The target is a polymerase nucleotidyl transferase domain-containing protein from a Candidatus Acetothermia bacterium, represented by this sequence: MGTSLAERREQCAAALERALELAISRLAELPEVEKLVVFGSYQRGSRDLFTDLDLLVVIRSTEGFLERMQRLYGLLAGTGVDLDLFAYTPEEIEENMSRPFFRRILAEGEVIHEKRG

Its site combines a largely hydrophobic helical surface (Phe65, Leu66, Met69, Gln70, Tyr73), an acidic patch (Asp52, Asp82, Asp84), a strand carrying Phe86 and Tyr88, and a region where Arg99 and Arg104 flank Phe101.

The starting design and first reference is an 85-residue minibinder that meets the site with two helices: MNKEIKDRIIKLVEAIKLNLKILKKIFKQYVIIFVENVGGDDDFDDEDEEMLEKLLKEFRKAREEVEKTNEKYLKELEKLIKKLQ

Backbone model:
């Protein structure tokens, strides 16, 4: 029972989209989450078995970096969703604007959730 | 009673696994940030070395904190397993 390459790509794309939608639904419910930005291979259109979901989470928090990561990944625990979460406060984003990694995310990334007034 | 104990055991195991996964994610993240920052041209200078040392120091701190937390979870697991006997 062979699945065509086109069918496999469609299945991967659907799985990635479903995973991203679930992550958004869990993370966007937090009032302290100000913005979600997808970047990396998924944002560039990759939809295969090697496609990573890279997600910047701009979040207001007084937690240290580890505590933030533990809390956010805890919201996704048990769902089977596996993403790379980059969790930073607005202040930390501002402090790191000059670094190449952050400049690329802000230039190339797609804002998929943002609290708007 | 035994169902409640078994449920707590499962939650503790999942918490330990999650902490280890997060530690791996943090390491991967720091590698990505460092590699992106170094660029390709005339590559590794004192500023890059200082950044790497800072990222490694932060990772060691996170690892130590996870180790402490997971040790507490392991001790609780030992107590719960004894209650099932």
């Amino acid at each position: 029972m062979g699945t065509s390459l086109a069918e496999r790509r469609e299945q991967c794309a659907a799985a990635l989209e479903r995973a991203l939608e679930l992550a958004i639904s869990r993370l966007a419910e937090l009032p302290e989450v100000e913005k979600l930005v997808v970047f990396g291979s998924y944002q560039r259109g990759s939809r295969d078995l090697f496609t990573d979901l890279d997600l910047l989470v701009v979040i207001r928090s007084t937690e240290g970096f580890l505590e933030r990561m533990q809390r956010l990944y805890g919201l996704l625990a048990g769902t089977g969703v596996d993403l790379d979460l980059f969790a930073y406060t607005p202040e930390e984003i501002e402090e790191n604007m000059s670094r190449p990694f952050f400049r690329r995310i802000l230039a190339e990334g797609e804002v998929i959730h943002e609290k708007r007034g | 009673m035994n169902k409640e104990i078994k449920d707590r055991i499962i939650k503790l195991v999942e918490a330990i696994k999650l902490n280890l996964k997060i530690l791996k994610k943090i390491f991967k993240q720091y590698v990505i940030i460092f590699v992106e920052n170094v660029g390709g041209d005339d590559d590794f200078d004192d500023e890059d070395e200082e950044m790497l040392e800072k990222l490694l120091k932060e990772f060691r701190k996170a690892r130590e904190e996870v180790e402490k937390t997971n040790e507490k979870y392991l001790k609780e697991l030992e107590k719960l397993i004894k209650k099932l006997q």

All complexes here are modelled, and the binding outcomes drawn from them are predictions, not measurements.

The mutant Ile22→Gln/Lys25→Phe is predicted to bind far worse. In the reference, Ile22 lies against target Met69, Gln70 and Tyr73, while Lys25 forms salt bridges with target Asp82 and Asp84. The mutant cannot be placed reliably; lost hydrophobicity, lost charge or both could be responsible.

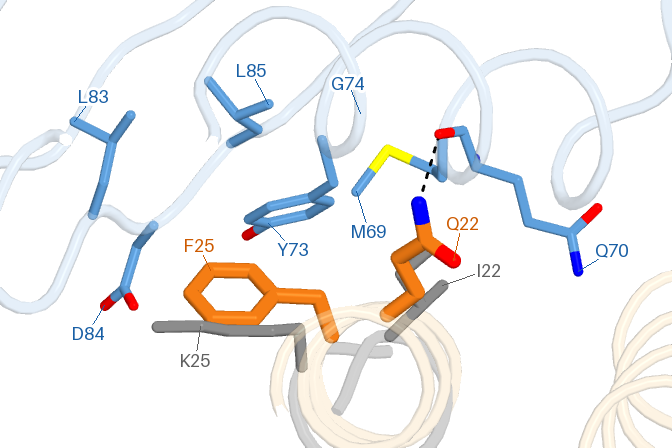
Ile22→Gln/Lys25→Phe near target Met69, Tyr73 and Asp84, with old side chains gray, new ones orange and target residues blue. The close-ups each come from a single predicted structure, whose polar contacts are dashed; some don't hold up in repeat predictions, and the text doesn't count them.

Val66→Lys brings a large predicted loss. Valine's contact with target Leu66 gives way to a hydrogen bond to target Gln70, which loses its bond to binder Asn19. Binder Ile22 also leaves target Met69, suggesting that a long, charged side chain unsettles this surface.

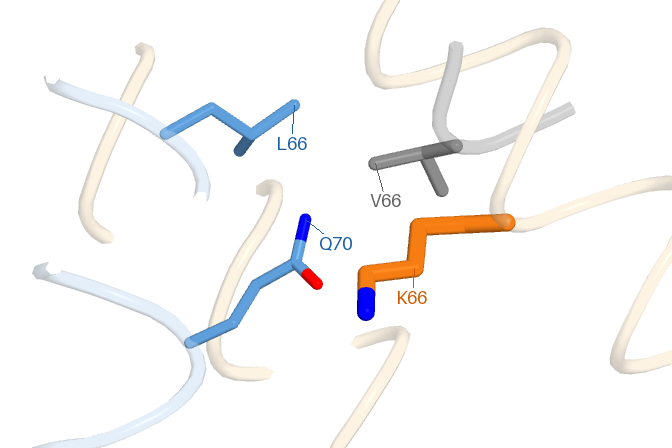
Val66→Lys beside target Leu66 and Gln70.

With Ile32→Pro, predicted affinity falls sharply. Isoleucine rests on target Phe101, whereas the mutant has no dependable binding geometry. Proline lacks a backbone amide hydrogen and probably distorts the first helix.

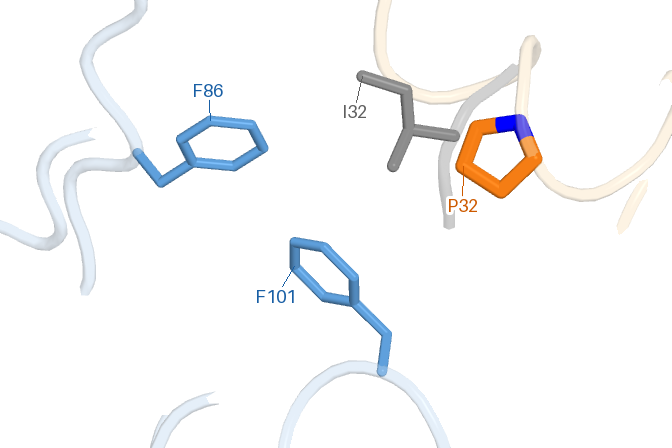
Ile32→Pro overlaid on the reference pose, near target Phe86 and Phe101.

Lys21→Ile/Tyr30→Ala leaves computed binding about level. The lysine's salt bridge to target Asp82 and the tyrosine's contact with target Phe65 both disappear, so neither seems essential. The reference stays.

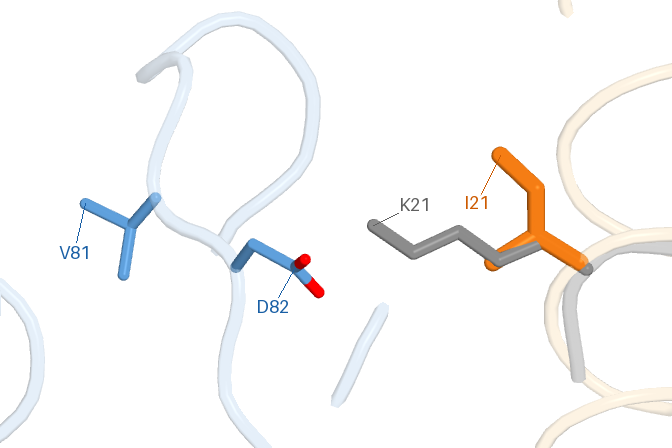
Lys21→Ile beside target Val81 and Asp82.

For Ile22→Thr, predicted affinity is essentially unchanged, and the replacement is not kept. Threonine still touches target Met69 and Gln70, though not Tyr73. Its branched shape may preserve enough of isoleucine's fit.

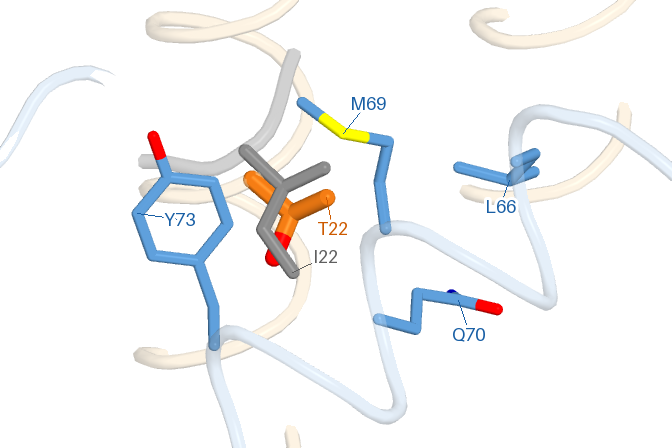
Ile22→Thr among target Leu66, Met69, Gln70 and Tyr73.

Arg8→Gln/Ala62→Gln weakens the modelled interaction. Position 8 has no lasting target contact either way, while position 62 goes from grazing target Leu66 to lying on Phe65. Binder Tyr30 loses that phenylalanine, and binder Gln29 loses its hydrogen bond to the target Leu85 backbone. The binder may have shifted, but neither replacement can be singled out.

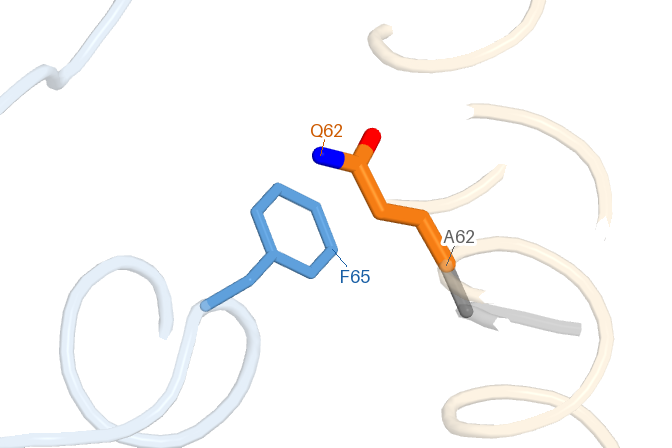
Ala62→Gln near target Phe65, with the earlier binder overlaid on the new pose.

Computed binding goes down steeply with Lys25→Tyr, and no reliable complex emerges. Tyrosine could plausibly replace lysine's packing against target Tyr73, but not its salt bridges to Asp82 and Asp84. As phenylalanine here also accompanies a large predicted loss, positive charge appears important.

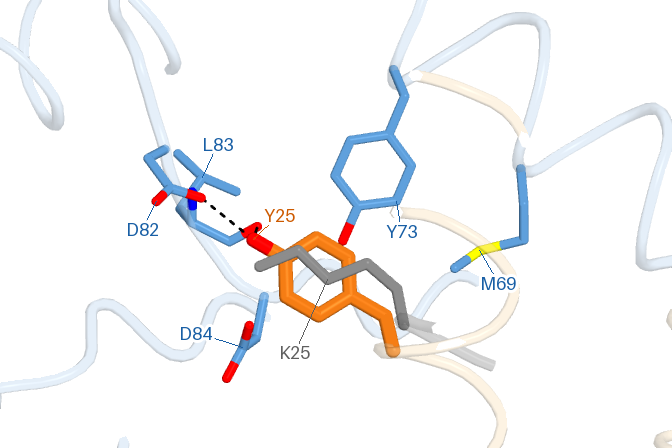
Lys25→Tyr near target Tyr73, Asp82 and Asp84.

Leu18→Asn/Glu36→Arg is predicted to bind worse. Position 18 loses target Tyr73; position 36 keeps target Phe101 but forfeits its salt bridge to Arg104. Reduced hydrophobic contact and a positive charge near the target arginine are both possible causes.

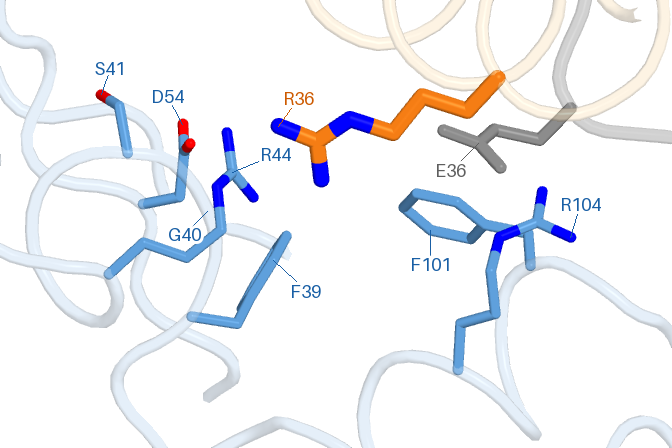
Glu36→Arg near target Asp54, Phe101 and Arg104.

Glu36→Gly gives a predicted gain and becomes the reference. Glycine only brushes target Phe101 and Arg104, giving up the salt bridge, and binder Leu18 and Lys21 lose contacts too. However, binder Ile32 and Ile33 now reach target Phe86, and binder Gln29 settles against target Tyr88. Removing the side chain may let the helix sit closer to the strand.

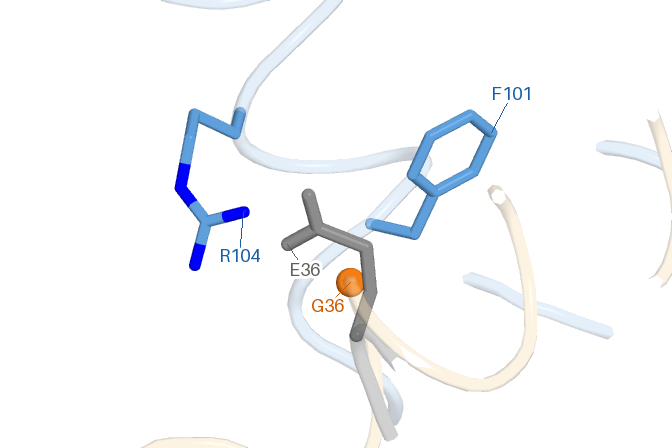
Glu36→Gly beside target Phe101 and Arg104.

With Lys21→Leu/Thr69→Gln, predicted affinity rises, and both replacements are carried forward. Position 21 loses only marginal contacts. Gln69, longer than the threonine that had no steady partner, hydrogen-bonds to target Gln70, and binder Leu18 regains target Tyr73. The new bond is a plausible contributor, though untested alone.

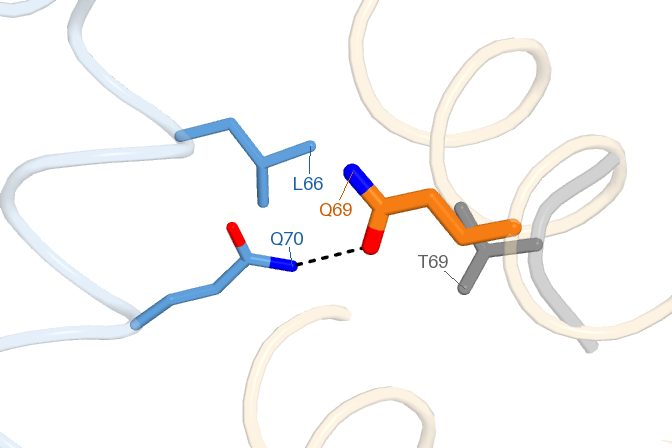
Thr69→Gln beside target Leu66 and Gln70.

Glu14→Gln/Ala62→Tyr makes little difference to computed binding and is not retained. Position 14 remains without a steady partner. Tyrosine covers target Phe65 and Leu66, where alanine only skims the latter, so extra contact does not guarantee a predicted gain.

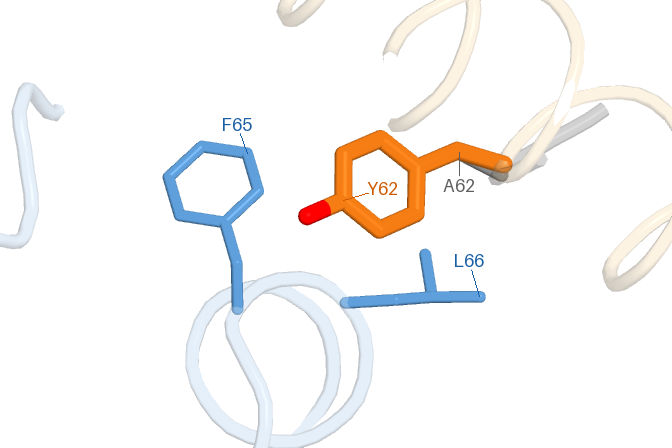
Ala62→Tyr beside target Phe65 and Leu66.

The reversion Gly36→Glu produces a predicted loss. Glutamate recovers target Phe101 and substitutes a salt bridge for the backbone hydrogen bond that glycine now makes to target Arg104. Meanwhile, binder Gln29, Ile32 and Ile33 lose their packing on the strand's aromatic rings, supporting the idea that close approach matters more here than charge pairing.

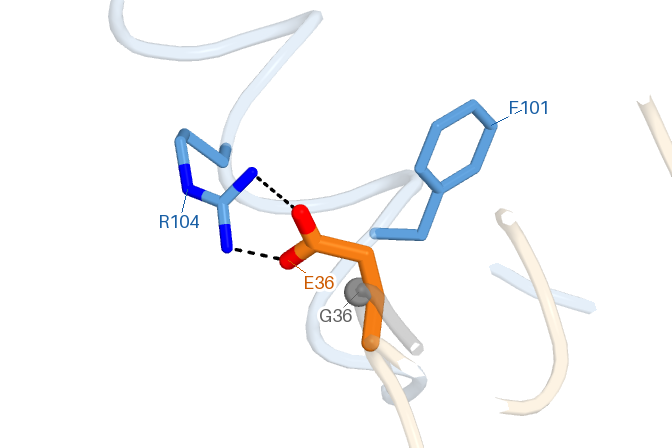
Gly36→Glu beside target Phe101 and Arg104.

Ile22→Val/Ala62→Tyr strengthens the modelled interaction and becomes the reference. The smaller valine retains target Met69, Gln70 and Tyr73, the tyrosine spans target Phe65 and Leu66, and binder Leu18 gains target Gly74. Since the earlier Tyr62 mutant is neutral, valine or the pairing may be responsible, but neither replacement is isolated.

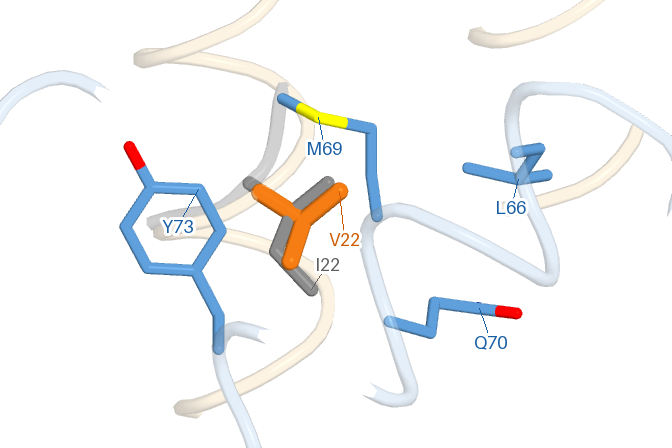
Ile22→Val among target Leu66, Met69, Gln70 and Tyr73.

After Ile32→Ala, predicted affinity holds steady, and the reference keeps isoleucine. Alanine scarcely reaches target Phe86 and Phe101, and binder Ile33 also loses the former. The contacts do not explain this tolerance, but it suggests that proline's effect here arises from the backbone.

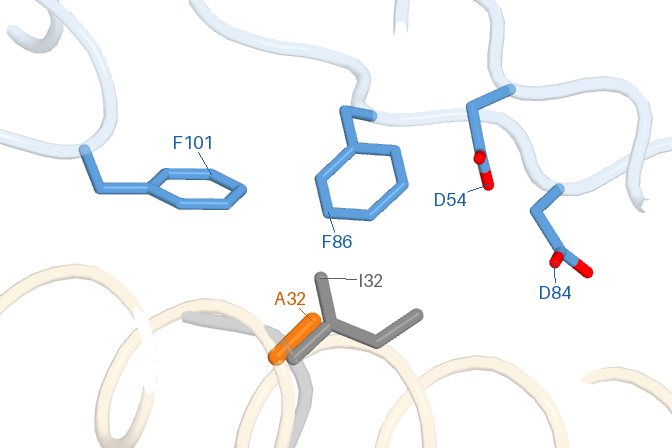
Ile32→Ala near target Phe86 and Phe101.

Computed binding goes down with Asn19→His/Asn37→Trp. Histidine touches target Gln70 without the earlier hydrogen bond. Tryptophan merely grazes target Pro100, whereas Asn37 packs against and hydrogen-bonds to target Arg99 and Phe101. Binder Tyr30, Ile32 and Ile33 lose contacts as well. A compact amide probably fits better at one or both positions.

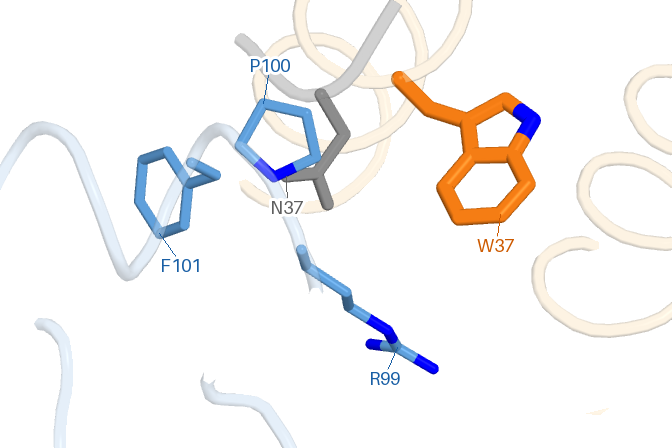
Asn37→Trp beside target Arg99, Pro100 and Phe101.

Tyr62→Arg is predicted to bind worse. Arginine keeps target Phe65 but not Leu66, and other losses include binder Gln29's hydrogen bond to target Tyr88. An aromatic ring seems to suit this nonpolar patch better than a flexible, charged chain.

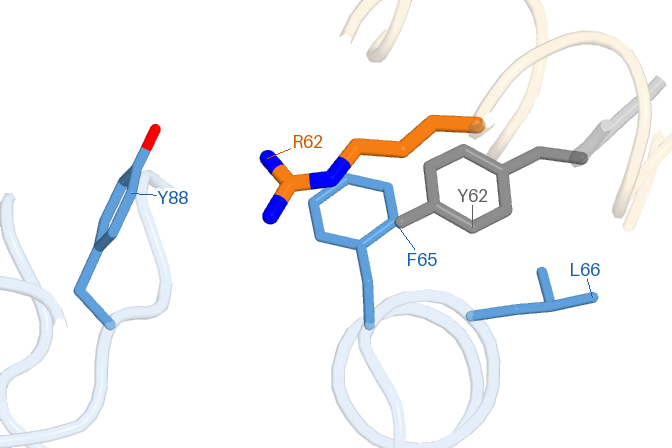
Tyr62→Arg near target Phe65, Leu66 and Tyr88.

With Gln29→Pro/Asp48→Lys, the modelled interaction gets much weaker. Proline touches target Phe86 and Phe101 but cannot reproduce glutamine's hydrogen bonds to target Leu85 and Tyr88, and may bend the helix. Lysine abolishes Asp48's salt bridge to target Arg99. Either replacement could be costly.

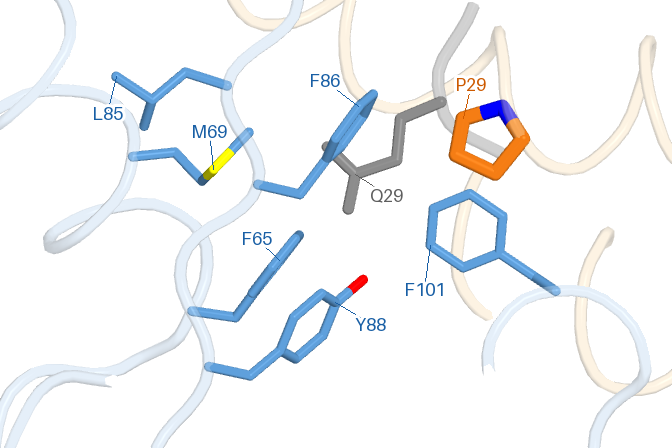
Gln29→Pro near target Leu85, Phe86, Tyr88 and Phe101.

The best design, predicted to bind far better than the start, carries Lys21→Leu/Ile22→Val/Glu36→Gly/Ala62→Tyr/Thr69→Gln: MNKEIKDRIIKLVEAIKLNLLVLKKIFKQYVIIFVGNVGGDDDFDDEDEEMLEKLLKEFRKYREEVEKQNEKYLKELEKLIKKLQ

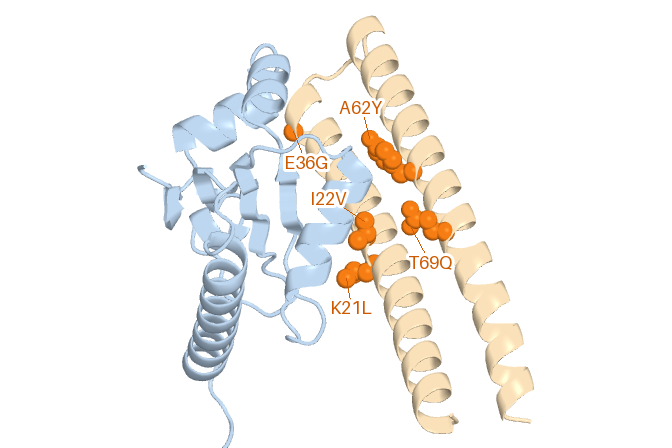
The final complex, with the target pale blue, the binder pale orange and side chains that differ from the start as orange spheres.

Against this target, the predictions favor a first helix lying close along the site. Binder Leu18, a small branched residue at 22 and Ile26 cover the target's helical surface, while Lys25 and Lys28 supply positive charge to its acidic patch. Binder Gln29 hydrogen-bonds to the strand, with Ile32 and Ile33 packing nearby, although alanine is tolerated at 32. Glycine is preferred over glutamate at 36, next to a hydrogen-bonding Asn37.

On the second helix, the favored design offers Tyr62 and Val66 to the patch around target Leu66, and an acidic residue at 48 to target Arg99. Amides at binder positions 19 and 69 engage target Gln70 from both helices. The predictions argue against proline within the first helix, aromatic residues at 25, and long, positively charged side chains at 62 or 66, as well as a salt bridge at 36 that comes at the expense of neighboring packing.